# Antibody binding to the helical face of Staphylococcus CsoR

An arginine sits in the middle of this site on CsoR, the copper-sensing transcriptional repressor of Staphylococcus. Around it lies a helical surface of small residues, amides and other charged side chains, which an antibody Fv was designed to cover. All structures and outcomes here came from computational prediction, and real binding may differ.

Target: MDRAHHSEQTKANLKSRLNRIEGQVRAINRMIDEDVYCDDVLTQIRATRSALNSVATQLLDHHMKGCILNKVNNGEEEEAMEELLVTFQKLMKD

Starting Fv: VH: QVQLQESGPGLVKPSQTLSLTCTVSAYSITSDYEWNWIRQHPGKGLEWIGYIDYDGNPLYNPSLKSRVTISRDTSKNQFSLKLSSVTAADTAVYYCARDDESYESESWGQGTTLTVSS VL: DIQMTQSPSSLSASVGDRVTITCRASQNIHKNLAWYQQKPGKVPKPLIYSASYLQSGVPSRFSGSGSGTDFTLTISSLQPEDVATYFCHQYYLTPWTFGAGTKLELK

Predicted complex (target, then binder):
Amino acid sequence: MDRAHHSEQTKANLKSRLNRIEGQVRAINRMIDEDVYCDDVLTQIRATRSALNSVATQLLDHHMKGCILNKVNNGEEEEAMEELLVTFQKLMKD
Amino acid sequence: QVQLQESGPGLVKPSQTLSLTCTVSAYSITSDYEWNWIRQHPGKGLEWIGYIDYDGNPLYNPSLKSRVTISRDTSKNQFSLKLSSVTAADTAVYYCARDDESYESESWGQGTTLTVSS
Amino acid sequence: DIQMTQSPSSLSASVGDRVTITCRASQNIHKNLAWYQQKPGKVPKPLIYSASYLQSGVPSRFSGSGSGTDFTLTISSLQPEDVATYFCHQYYLTPWTFGAGTKLELK
Repeated sequence: MDRAHHSEQTKANLKSRLNRIEGQVRAINRMIDEDVYCDDVLTQIRATRSALNSVATQLLDHHMKGCILNKVNNGEEEEAMEELLVTFQKLMKD
Repeated sequence: QVQLQESGPGLVKPSQTLSLTCTVSAYSITSDYEWNWIRQHPGKGLEWIGYIDYDGNPLYNPSLKSRVTISRDTSKNQFSLKLSSVTAADTAVYYCARDDESYESESWGQGTTLTVSS
Repeated sequence: DIQMTQSPSSLSASVGDRVTITCRASQNIHKNLAWYQQKPGKVPKPLIYSASYLQSGVPSRFSGSGSGTDFTLTISSLQPEDVATYFCHQYYLTPWTFGAGTKLELK
């Protein structure tokens, strides 16, 4: 499978978070246009990064829970653990 | 269940600084979420004041930014609102609230009334 | 700032009536809209998030719809305990803003 398995509610929640982040980026762009002080712009940038990090955490949480439940129900516990390790290795390289 | 409780002086004189504290139980304010202050003026609607997020980044309503500071004390699991140079227009019920950015998981305190009067 | 315009500002309805309250955003907010119920002397209670998803414990007679700029809250069959003021709220672009409210009364 080359696609994620999200419920409609999970997908709606992730999109709602991304919509807020898009709004925060537009606010940063406007702050630049209005010559807002650097410290205030940087604070907005940091808040935007924290929001995006929360999205990444939610994606990881849903992936881990989905993967574990599916593999355990199918008797594939070793495959679930290997997928978790690959996912963590990918996150740690950042 | 996460619980939020506002505390503050109830009455403040004009030109002074309002200071309110939200005490959070059953969840660490550094783990996730946005930790908001919202107020409701008498006979009027709601106004978002600002938040401090789990990483400690504050964001403020631009209409209040020059007078507002939101901060936290992670050792007490509290976040606080300071609003300087208050006037009668700042009389309101003040709420603290947690949101998860998607608003699926949202929790409000009970509110505390602040009156600005001579 | 994004302005949220609610209508009507107040309405009266009878038990069993279908009630519709509208909220209009001054610009596109996608589906980043919440509805709250507030009874006198009480804290606002979350009802709906993301325009159409019910909060836990909210009766199924409540529903929300809309996207972009036009949103509705519907109560399919009004109950006496639904007498309250209802607020919409956008959480797309800061500052987050609320509608002025719709006061719902029982006939």

Numbering is sequential along each chain. Antibody residues are marked VH or VL, and unmarked residues belong to the target. Each trial was compared with the parent, the best design up to that point.

## The VL loops and the VH contact with Ser50

In trial 1, VH p.Tyr54Leu with VL p.Tyr92Trp was predicted to impair binding severely. VH Tyr54, in CDR-H2, had hydrogen-bonded to Asn53 and the Ser50 backbone. VL Tyr92, in CDR-L3, had lain against Asn19, Glu22 and Gly23 and hydrogen-bonded to Glu22 and Arg26. Both hydroxyls were removed, but the variant could not be placed reliably, so the cause stayed unresolved.

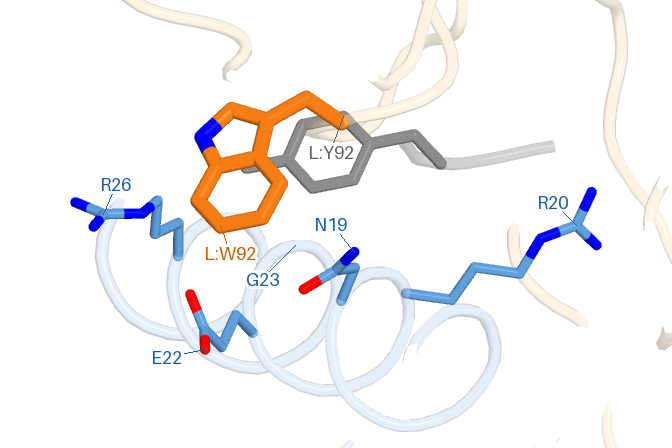
VL p.Tyr92Trp near Asn19, Arg20, Glu22, Gly23 and Arg26, with the old side chain gray, the new one orange and target residues blue. Dashes in these pictures mark polar contacts in a single prediction; the discussion ignores those that don't recur across predictions.

Trial 2 introduced VH p.Asp32Thr, VL p.Ser50Leu and VL p.Tyr91Phe, and the result was a predicted decline in binding. VH Thr32 kept the hydrogen bond to Ser54, and VL Phe91 stayed peripheral. VL Leu50 pressed against Ser16 while VL Asn32 lost its packing there, suggesting competition for space. VH Glu104 also lost its bond to Gln9.

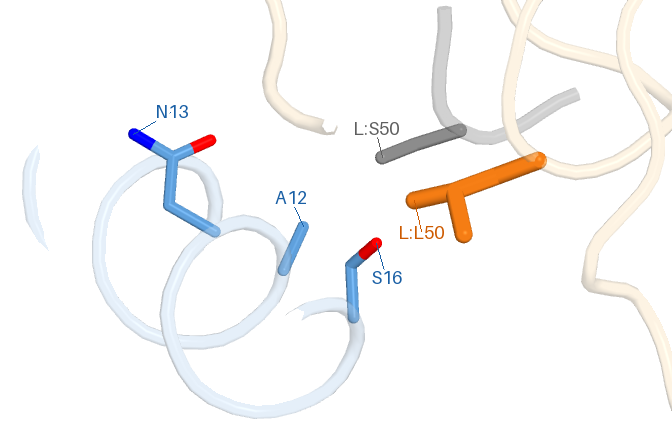
VL p.Ser50Leu near Ala12, Asn13 and Ser16.

Applied alone in trial 3, VL p.His30Tyr was predicted to be detrimental. The larger CDR-L1 ring still rested on Asn19 and added a hydrogen bond to Glu22, so the contacts did not explain the decline.

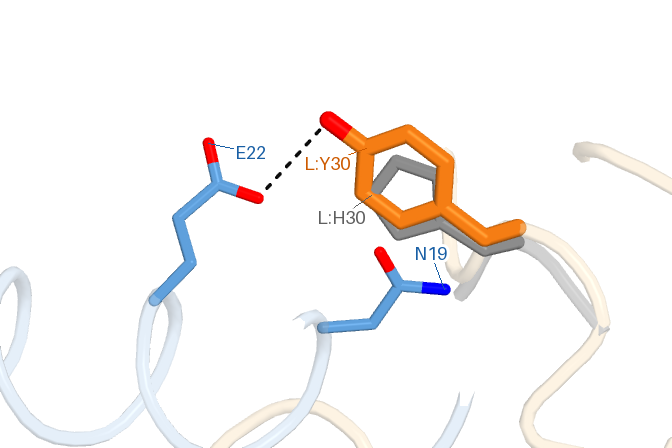
VL p.His30Tyr beside Asn19 and Glu22.

With VH p.Tyr51Thr, VH p.Asp100Glu and VL p.Tyr92Arg in place in trial 4, predicted binding fell. VL Arg92 formed a salt bridge with Glu22 but brought positive charge close to Arg26, a possible source of repulsion. VH Glu100 kept the salt bridge to Arg17 without the backbone hydrogen bond, and VH Thr51 lost an already marginal contact. VH Asp99 no longer paired with Arg20.

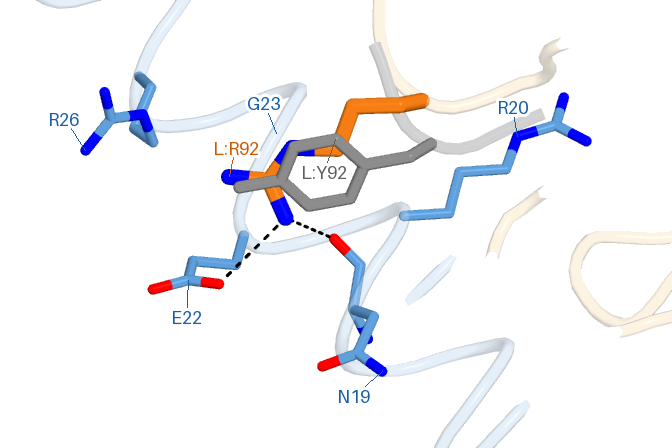
VL p.Tyr92Arg among Asn19, Arg20, Glu22, Gly23 and Arg26.

In trial 5, VH p.Tyr54Asn, VH p.Leu59Ile and VL p.Ser50Arg together were expected to weaken binding. VH Ile59 extended its packing from Gln44 to Thr43 and Ala47, and VL Arg50 lay along Ala12, Asn13 and Ser16. However, VH Asn54 hydrogen-bonded to Ser50 without the ring's packing or its reach to Asn53. The VH Asn57 bond to Ser50 and the VH Asp99 salt bridge to Arg20 also disappeared.

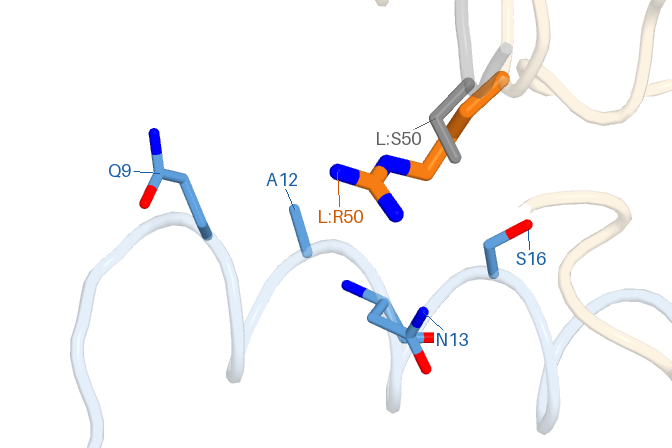
VL p.Ser50Arg near Gln9, Ala12, Asn13 and Ser16.

Introducing VL p.Tyr92His alone in trial 6 gave a decline in modelled binding. The shorter ring only grazed the helix and lost the bonds to Glu22 and Arg26, while VH Asn57 lost contact with Arg46, Ala47 and Ser50. Tyrosine seemed suited here because its ring can cover the small Gly23 while its hydroxyl can both donate and accept hydrogen bonds.

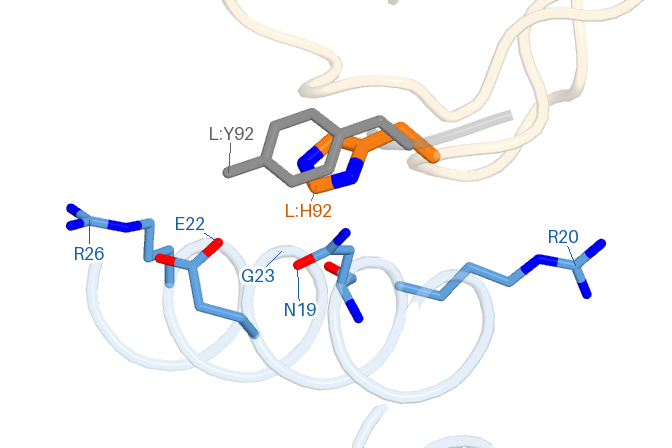
VL p.Tyr92His among Asn19, Arg20, Glu22, Gly23 and Arg26.

## CDR-H3, CDR-H1 and the surface around Arg20

Applied in trial 7, VH p.Glu104Asp with VL p.Tyr91Phe was predicted to be about neutral. The shorter acid gave up the bonds to Gln9 and Asn13, and VL Phe91 remained marginal. VH Asp100 and VH Glu101 lost their salt bridges to Arg17, while VH Tyr54 gained packing on Ser54. The contacts left it unclear why these losses cost so little.

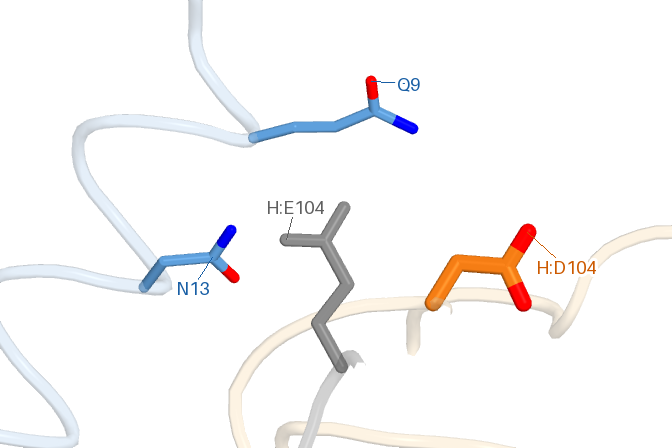
VH p.Glu104Asp beside Gln9 and Asn13.

With VH p.Asp32Leu and VH p.Tyr103Gln in place in trial 8, predicted binding stayed roughly level. VH Leu32 traded the hydrogen bond to Ser54 for packing on Ser54 and Thr57, perhaps an even exchange. VH Tyr103 had only brushed Arg20, and the glutamine made no lasting contact.

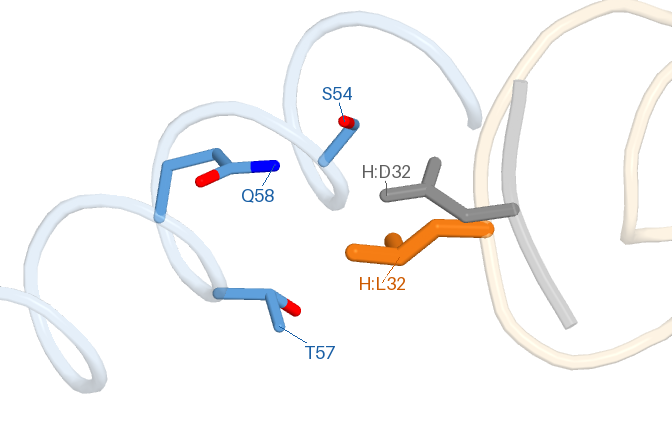
VH p.Asp32Leu near Ser54, Thr57 and Gln58.

In trial 9, VH p.Glu34Asn with VH p.Asp99Glu was predicted to improve binding. Both original acids had formed salt bridges with Arg20. Afterwards the longer VH Glu99 held the arginine, neutral VH Asn34 hardly reached it, and VH Asp53 gained a hydrogen bond to Ser50. Less crowding of negative charge may have helped, though neither replacement was tested alone. This design became the parent.

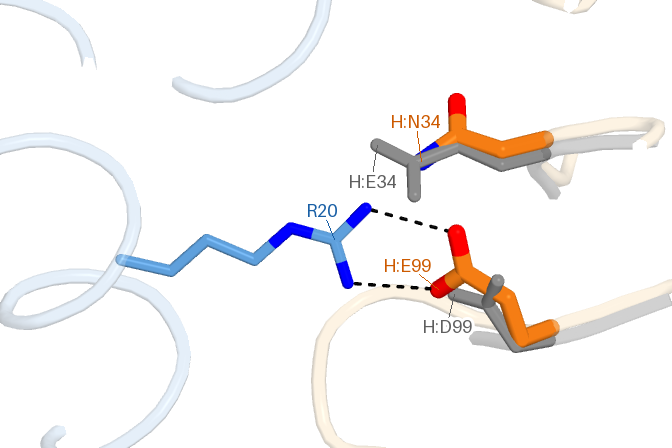
VH p.Asp99Glu and VH p.Glu34Asn around Arg20.

Trial 10 introduced VH p.Asn34Glu and VL p.Tyr53Ser, and what followed was a steep decline in predicted binding. VL Tyr53, in CDR-L2, had covered Gln9 and Ala12 and hydrogen-bonded to the Glu8 backbone. Serine was probably too short to do so, and the restored acid may have repelled VH Glu99. No dependable structure emerged to check either idea.

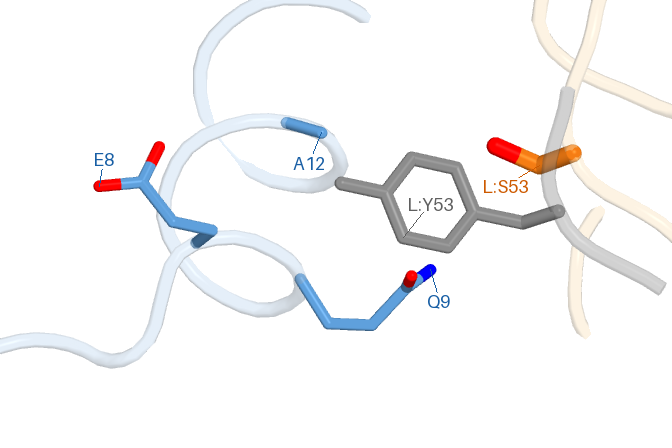
VL p.Tyr53Ser near Glu8, Gln9 and Ala12.

Applied together in trial 11, VH p.Asn34His, VL p.Asn32Gln and VL p.Ser50Val were predicted to be strongly detrimental. VH His34 hydrogen-bonded to Arg20, VL Gln32 added contacts with Ser16 and Asn19, and VL Val50 packed against Ser16. Meanwhile VH Asp53 lost its bond to Ser50, and VH Ser102 its packing on Arg17. The larger side chains may have crowded the helix, but the contacts hardly accounted for so large a drop.

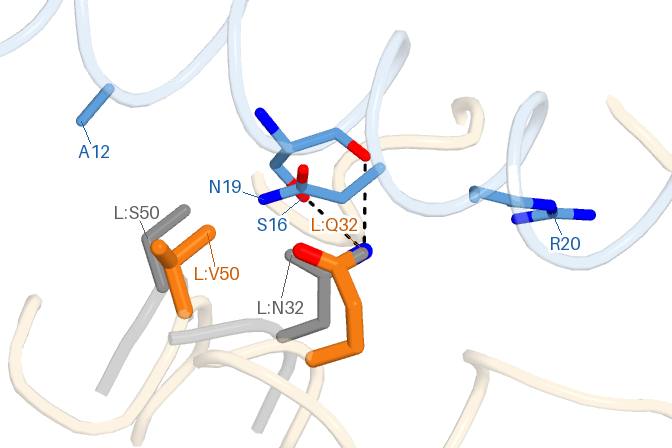
VL p.Asn32Gln and VL p.Ser50Val near Ala12, Ser16, Asn19 and Arg20.

With VH p.Glu101Asp alone in place in trial 12, predicted binding rose. The glutamate had formed a salt bridge with Arg17 and lain across Arg20 and Ala51. The aspartate instead paired with Arg20, against which VL Tyr91 now packed. The shorter acid apparently fitted the central arginine better, and the variant became the parent.

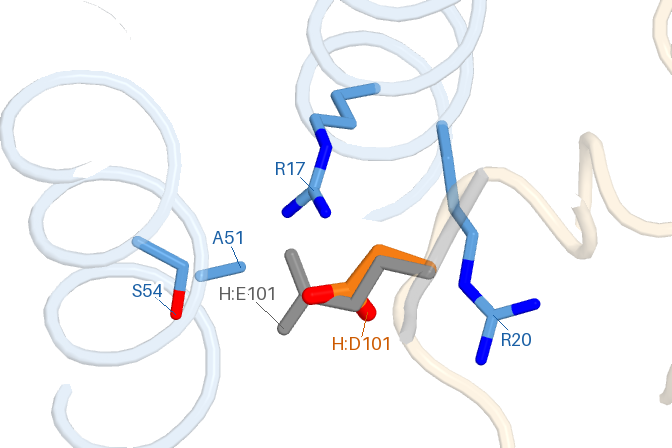
VH p.Glu101Asp among Arg17, Arg20, Ala51 and Ser54.

## The Glu22 to Arg30 edge and the Ala47 patch

In trial 13, VH p.Leu59Ile, VL p.Leu93Glu and VL p.Trp96Leu together were expected to strengthen binding. VL Glu93 kept the packing on Gly23 and added salt bridges to Arg26 and Arg30, charges that leucine could not complement. VH Ile59 again spread over Thr43, Gln44 and Ala47. VL Leu96 largely gave up the tryptophan's contact with Arg20, while VH Asp101 now engaged Arg17 too. The new salt bridges were a plausible but unisolated cause, and all three replacements were carried forward.

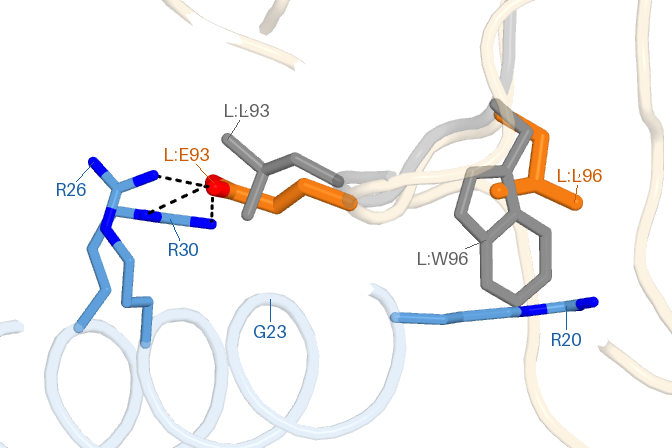
VL p.Leu93Glu and VL p.Trp96Leu near Arg20, Gly23, Arg26 and Arg30.

Introducing VL p.His30Lys in trial 14 brought no real shift in predicted binding, and the parent was kept. The histidine by now hydrogen-bonded to Glu22. Lysine made this a salt bridge and still packed on Asn19, perhaps just swapping one polar contact for another of similar worth.

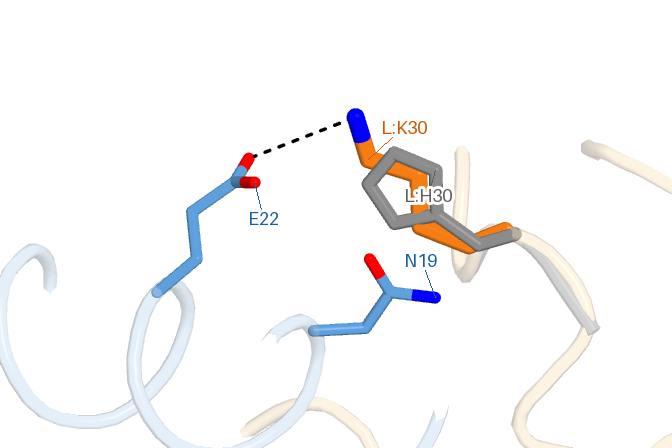
VL p.His30Lys beside Asn19 and Glu22.

Applied in trial 15, VH p.Asp53Gln was predicted to be detrimental. The aspartate had scarcely contacted the target in this parent, whereas glutamine packed on Ala47 and hydrogen-bonded to its backbone. It seemed to displace its CDR-H2 neighbors, since VH Asn57 lost its hold on Ala47 and Ser50, and VH Asp55 its packing on Ser50.

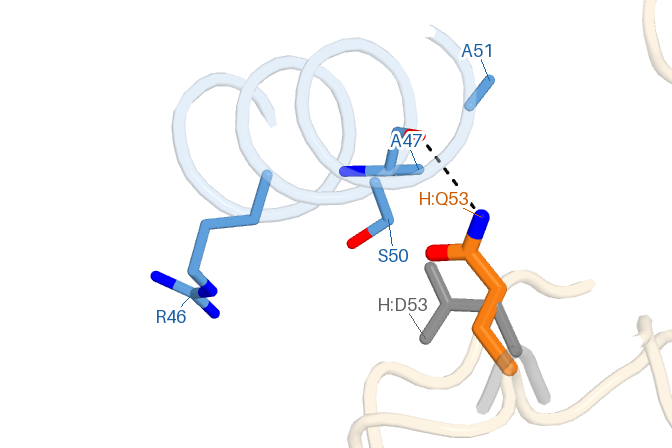
VH p.Asp53Gln near Arg46, Ala47, Ser50 and Ala51.

## The assembled interface

The best design came from trial 13. It carried p.Glu34Asn, p.Leu59Ile, p.Asp99Glu and p.Glu101Asp in VH, and p.Leu93Glu and p.Trp96Leu in VL. It was predicted to bind far better than the start, with a confidently modelled interface.

Final Fv: VH: QVQLQESGPGLVKPSQTLSLTCTVSAYSITSDYNWNWIRQHPGKGLEWIGYIDYDGNPIYNPSLKSRVTISRDTSKNQFSLKLSSVTAADTAVYYCAREDDSYESESWGQGTTLTVSS VL: DIQMTQSPSSLSASVGDRVTITCRASQNIHKNLAWYQQKPGKVPKPLIYSASYLQSGVPSRFSGSGSGTDFTLTISSLQPEDVATYFCHQYYETPLTFGAGTKLELK

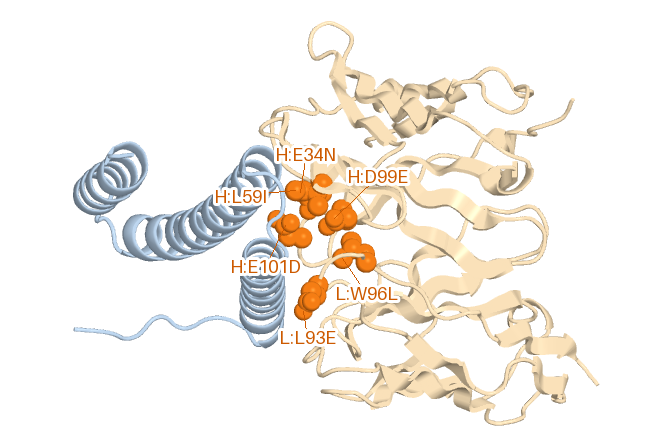
The final complex, with the target pale blue, the Fv pale orange and side chains that differ from the start as orange spheres.

## What CsoR wants from a binder

The predictions favored well-placed acids against the target's arginines: VH Glu99 and VH Asp101 at Arg20, VH Asp100 and VH Asp101 at Arg17, and VL Glu93 at Arg26 and Arg30. Side-chain length mattered, and a neutral VH Asn34 accompanied the best arrangement.

They also favored tyrosines lying along the helices, most clearly VL Tyr92 over Gly23. The evidence for VH Tyr54 at Ser50 and VL Tyr53 at Ala12 came only from combined replacements. Compact polar residues at VH 53, 55 and 57 suited the surface around Ser50, with a branched hydrophobic residue at VH 59 beside Ala47. VH 32, 103 and 104 appeared tolerant.

The changes to avoid, by these predictions, were removing those tyrosines, placing tyrosine at VL 30 or glutamine at VH 53, and possibly enlarging VL Ser50 or putting positive charge near Arg26. Added contacts often brought no predicted gain, especially when neighbors lost theirs.